# Tuning a minibinder against a phage cytoskeletal protein

The target is a polymer-forming cytoskeletal protein from Caudoviricetes: MTSIDSYVQEAGTIDDNVNVVDGGSLVLGGMITGTLVVHQGGNATVNGMVSHLHVLSGGSAELAGTCTGTVTNEGNLRVVGVVSGSLTTAEGAHTSIAAGAIVDGRRH

The starting binder has 70 residues: SSLKEMRKMGLIMIRFLSQAEDDEETVRAMLHTFISMSTEEEQKVVLEVFKEQGKGKFARLMEEVAEEMQ

Two binder helices lie across a site made mostly of loops. The target offers greasy methionines (M31, M49), glycines that allow a close approach, and threonines (T33, T66, T68), along with the charged D15 and R107. Below, residues belong to the binder unless marked as the target's, and the starting design is the first lead.

All structures and outcomes here are computed predictions, with no experiment behind them.

1. Do E25Y, M30H and F34L hold the target more firmly than the current lead does? E25 meets target I102 and forms a salt bridge with target R107, M30 rests on target T66 and T68, and F34 touches target M31. No, predicted binding is far weaker. No reliable bound arrangement emerges, perhaps because a charge pair and hydrophobic packing are disturbed together.

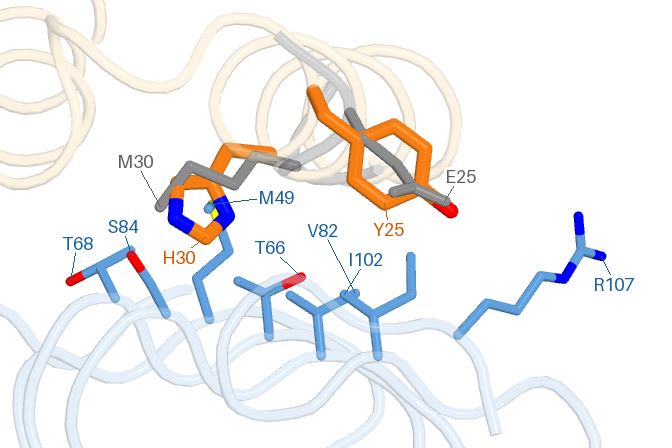
M30H and E25Y near target T66, T68, I102 and R107, with old side chains gray, new ones orange and target residues blue. Throughout, dashed lines are the polar contacts of just the one model drawn; a bond that most other predictions lack is treated as absent in the text.

2. Should we expect Q19H, T33H and M37H to boost binding? Q19 hydrogen-bonds to target T68 and T33 to target T66, while M37 covers target G29, G30, M31 and G48. No, expect a steep decline. The binder's placement becomes uncertain, and rigid, polar rings may fit poorly so close to the target's backbone.

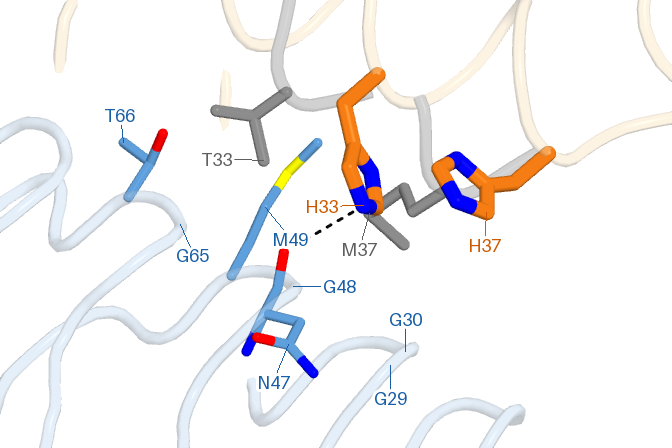
T33H and M37H beside target G29, G30, G48 and T66.

3. Keep, cut or indifferent: A29M, T33H and M37N? A29 grazes target T66, V82 and I102, while T33 and M37 cover the patch around target G48. Cut, since predicted binding worsens sharply. No convincing complex forms. Positions 33 and 37 are again suspects, though crowding at 29 could also contribute.

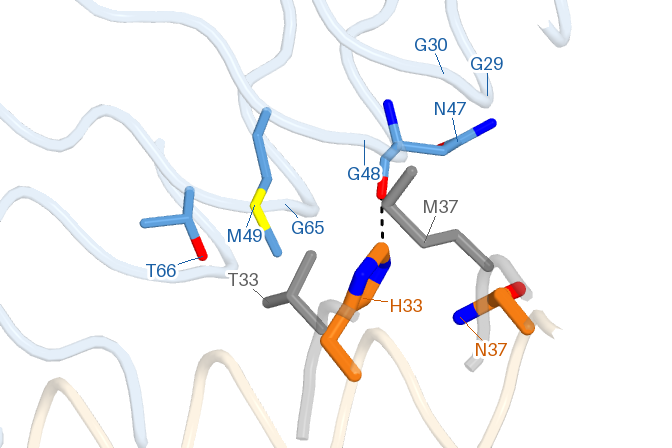
T33H and M37N beside target G30, G48, M49 and T66.

4. True or false: K8Q, M13L and F16Q cost some binding? K8 pairs with target D15, M13 touches target M31 and M49, and F16 lies on target M49 and T68. True, the predicted loss is large. Q16 keeps target T68 and hydrogen-bonds to target S51, but the salt bridge goes, L13 only brushes target M49, and F34 leaves target M31. The new bond apparently cannot cover those losses.

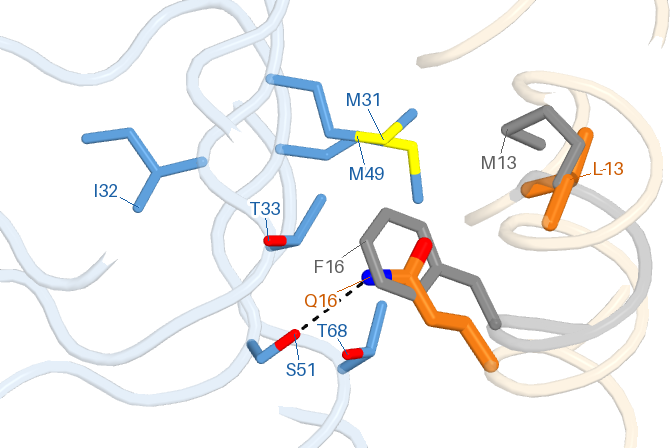
F16Q and M13L with target M31, M49, S51 and T68.

5. Would a mutant with F16L and A29G outcompete the current lead? F16 contacts target M49 and T68, and A29 skims target T66, V82 and I102. No, it is predicted to lose badly. It finds no dependable fit. Leucine offers less surface and glycine can loosen a helix, so either change could be responsible.

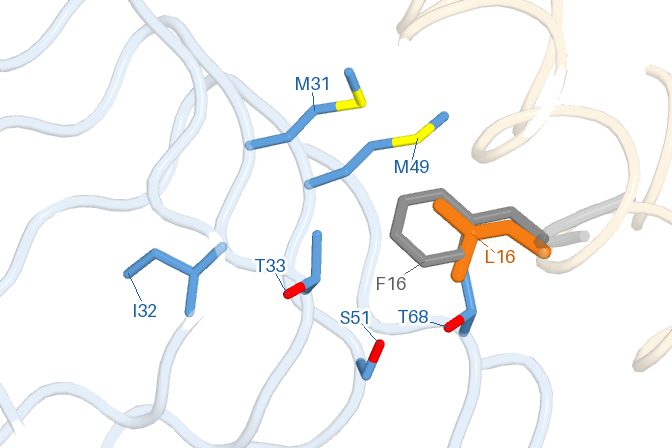
F16L facing target M31, M49 and T68.

6. Is the target held more firmly after Q19E and R60K? Q19 hydrogen-bonds to target T68, while R60, on helix 4, makes no lasting contact. No, modelled binding is about the same. E19 only grazes target T68 and F34 slips off target M31, suggesting that neither original contact is essential. The lead stays unchanged.

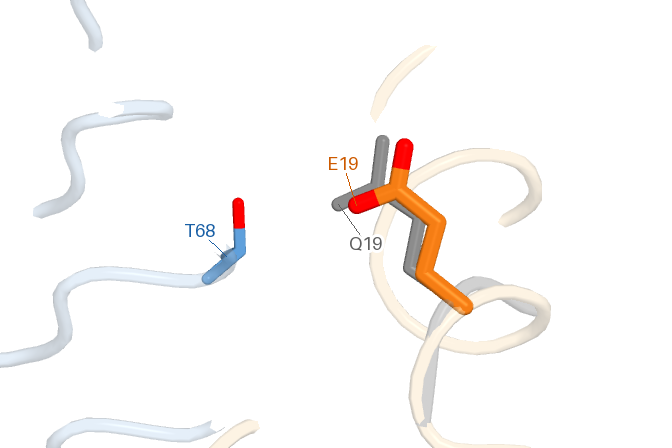
Q19E next to target T68.

7. Is a boost likely from I12H and M13R? On helix 1, I12 sits against target M31 and T33, and M13 against target M31 and M49. No, expect a large drop. The complex is too uncertain to read, but polar and charged groups plausibly make poor partners for methionines.

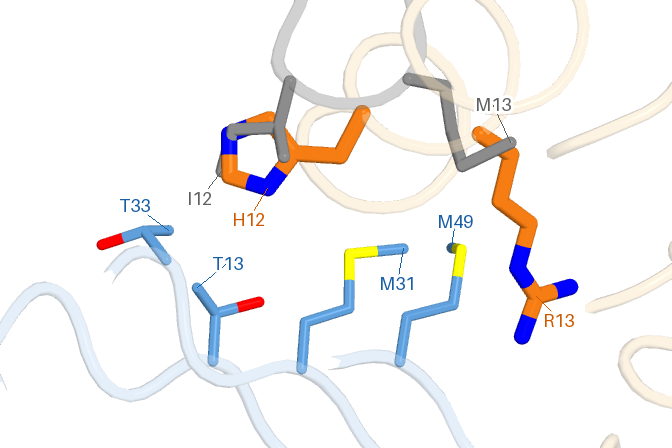
I12H and M13R with target T13, M31, T33 and M49.

8. What is the call on M13L and Q19F: keep, cut or indifferent? M13 spans target M31 and M49, and Q19 bonds to target T68. Cut, as computed binding is far worse. L13 retains only target M49, and F19 finds no steady partner. I12 and F16 gain contacts, but K8 loses target D15 and F34 loses target M31. As in mutant 4, leucine may lack methionine's reach, though it is never tried alone.

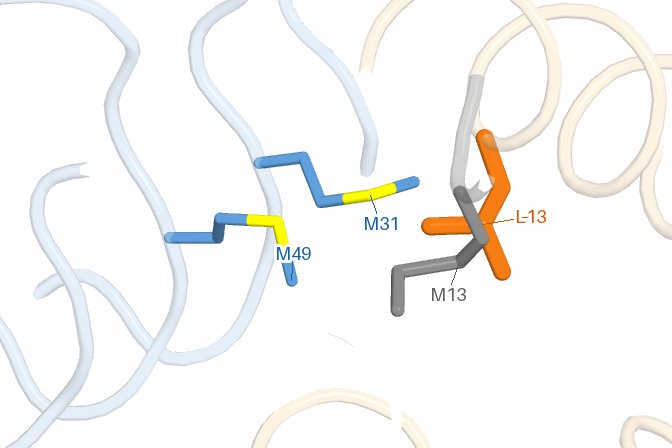
M13L beside target M31 and M49.

9. True or false: K8S, R15L and E25V weaken binding? K8 and E25 form salt bridges with target D15 and R107 respectively, and R15 brushes target T33. True, much of the predicted binding is lost. S8 and L15 make no stable contact, and V25 hardly reaches target I102 and R107. Removing both charge pairs is the likely cause.

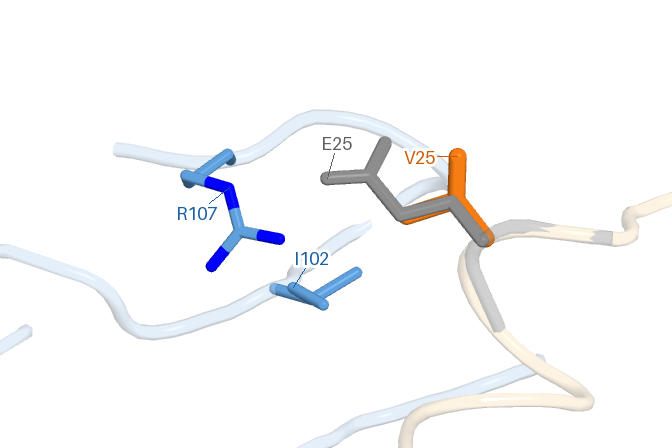
E25V opposite target I102 and R107.

10. Would Q19E with T33N beat the current lead to the target? Q19 bonds to target T68, while T33 nestles against target G48, M49 and G65 and bonds to target T66. Yes, the prediction is that it would. N33 keeps a bond to target T66 and adds hydrogen bonds to the backbone of target N47 and T66, while E19 just skims target T68. Mutant 6 also had Q19E and gained nothing, which hints that the asparagine's amide helps. Both changes carry forward.

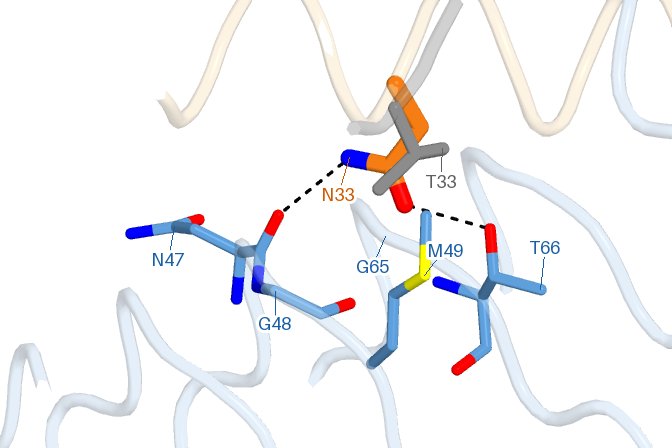
T33N among target N47, M49, G65 and T66.

11. Do I12L, M13I and A20N tighten the grip? I12 and M13 cover target M31, T33 and M49, and A20 lightly touches target S84. No, the modelled grip is far looser. The binder has no clear placement. Shape may matter as much as greasiness at 12 and 13, although A20N clouds that reading.

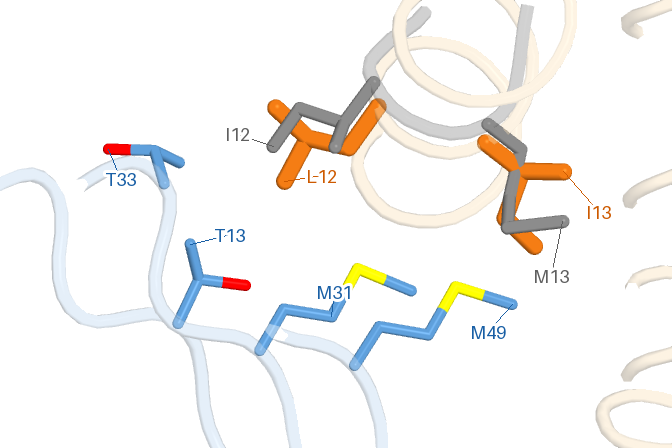
I12L and M13I near target M31, T33 and M49.

12. Should we expect better binding from F16W and N33T? F16 rests on target M49 and T68, and N33 bonds to the backbone of target N47 and T66. Yes, a boost is predicted. W16 spreads across target M31, I32, T33, M49 and T68 and hydrogen-bonds to target S51 and T68. Binder T33 resumes its original contacts, and M30 gains target M49. Since N33T merely restores the starting residue, tryptophan's broad ring and polar NH probably explain the gain. This mutant becomes the lead.

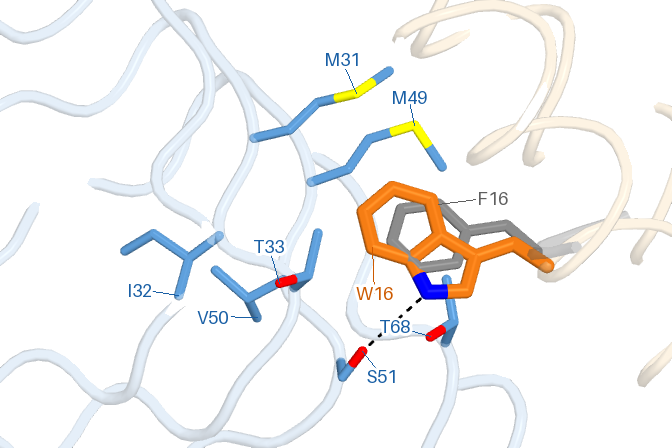
F16W against target M31, I32, T33, M49, S51 and T68.

13. Keep, cut or indifferent: E19Q, D23N and E42Q? D23, in a loop, grazes target G105, while neither glutamate has a steady contact. Keep, because predicted binding improves. N23 hydrogen-bonds to the backbone of target G105, Q19 brushes target T68, and Q42 stays unengaged. The new bond may help, as may shedding negative charge, but the effects cannot be separated. All three changes join the lead.

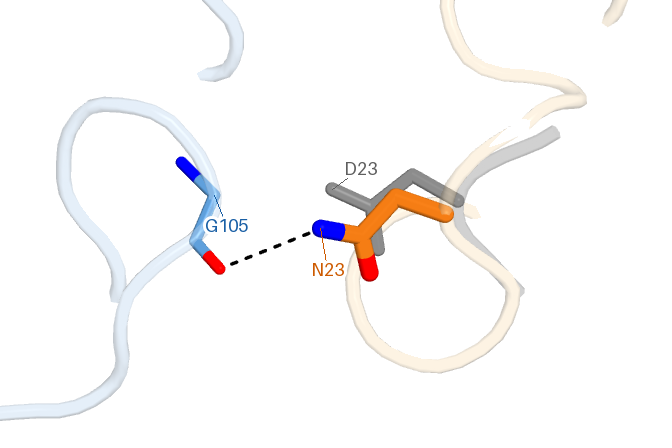
D23N beside target G105.

14. True or false: M13R and E25Q give up some binding? M13 lies on target M31 and M49, and E25 touches target I102 and pairs with target R107. True, computed binding falls heavily. No trustworthy complex appears. Placing a charge among methionines while removing one from a salt bridge could hurt at both spots.

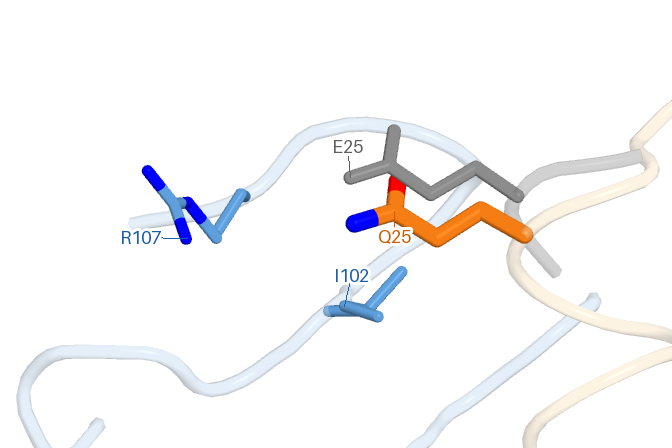
E25Q facing target I102 and R107.

15. Would I12Y, R15G and W16V together outcompete the current lead? I12 contacts target T33, R15 grazes it, and W16 covers the patch around target M49 and T68. No, this mutant is expected to lose. V16 keeps only target T68, and M9 and M13 lose target M31. Y12 meets target M31 and T33 and bonds to target S51 and T68, so its ring may partly stand in for the tryptophan.

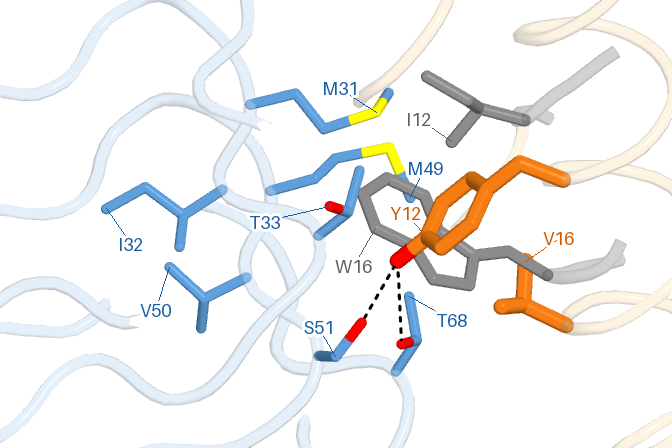
W16V and I12Y with target M31, T33, S51 and T68.

16. Do R15Y and M30L leave the target more firmly bound? R15 skims target T33, and M30 leans on target M49 and T68. No, the predicted hold is weaker. Y15 has no lasting partner, yet L30 touches target M49, T66 and T68, and A29 gains target V82. These contacts do not explain the decline.

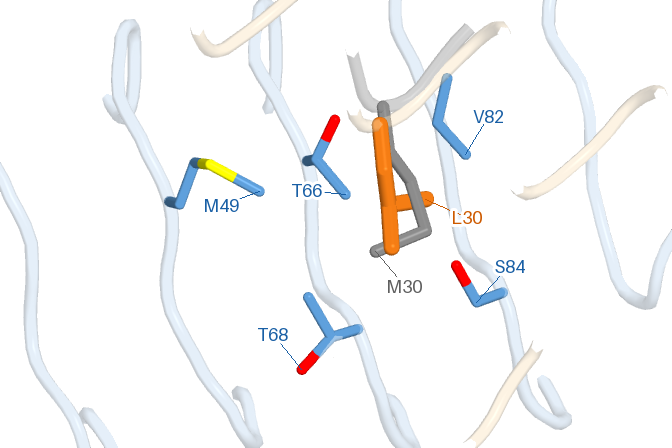
M30L near target M49, T66, T68 and V82.

17. Can we expect a lift from T33E and M37D? T33 bonds to target T66 beside target G48 and G65, and M37 covers target G30, M31, G48 and M49. No, expect a severe decline. The binder cannot be placed with confidence, plausibly because acids are costly to bury on an uncharged patch.

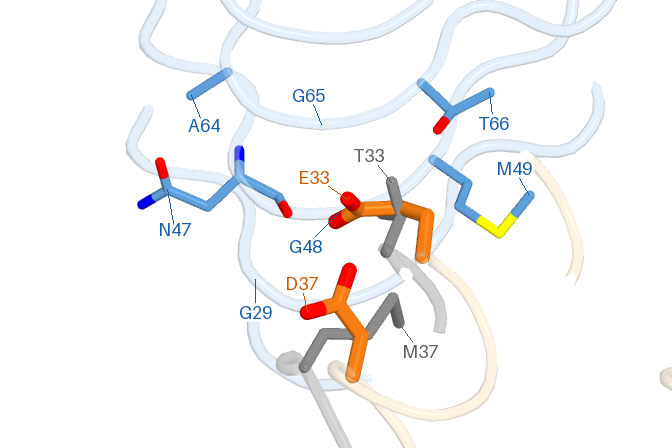
T33E and M37D beside target G29, G48, M49, G65 and T66.

18. Are K8D, Q19K and M30L a keep, a cut or a toss-up? K8 pairs with target D15, Q19 brushes target T68, and M30 contacts target M49 and T68. A cut, with far worse predicted binding. D8 and K19 make no steady contact, and although L30 adds target T66, W16 loses target I32 and T33. Repulsion between D8 and target D15 may contribute.

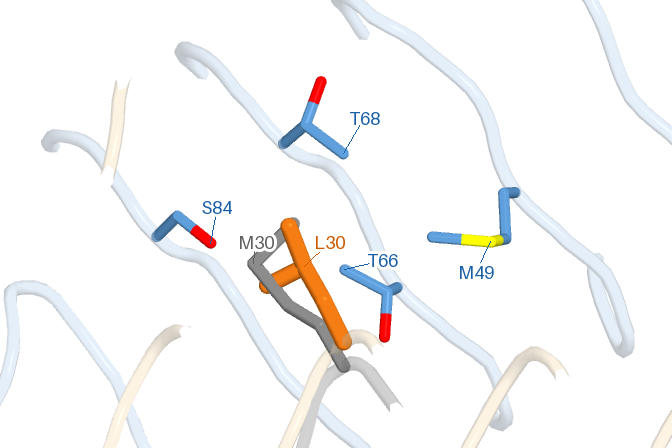
M30L with target M49, T66, T68 and S84.

The best design is mutant 13, which differs from the start by F16W, D23N and E42Q. It has a confidently modelled interface and far better predicted binding than the starting design.

Its sequence is: SSLKEMRKMGLIMIRWLSQAEDNEETVRAMLHTFISMSTEEQQKVVLEVFKEQGKGKFARLMEEVAEEMQ

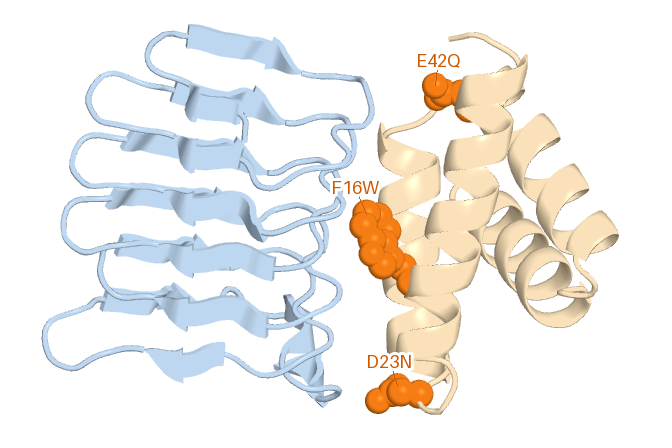
The whole final complex, with the target pale blue, the binder pale orange and side chains that differ from the start as orange spheres.

What does this target want from a binder? The predictions favor hydrophobic cover over target M31 and M49, supplied by M9, I12 and M13 in and around that patch on helix 1, and by M30, F34 and M37 on helix 2. At 16 they favor tryptophan, a broad ring that can also donate a hydrogen bond. Position 33 suits a small, neutral, polar side chain, either threonine or asparagine, that bonds to target T66.

Around that core, the favored design pairs K8 with target D15 and E25 with target R107, and offers N23 to the backbone of target G105. Position 19 accepts glutamine or glutamate.

Because the changes came in groups, the warnings are inferences. The predictions argue against breaking the salt bridges, shrinking position 16, replacing the methionine at 13 or 30 with a branched side chain, and putting charges or histidines against the target's methionines and glycines.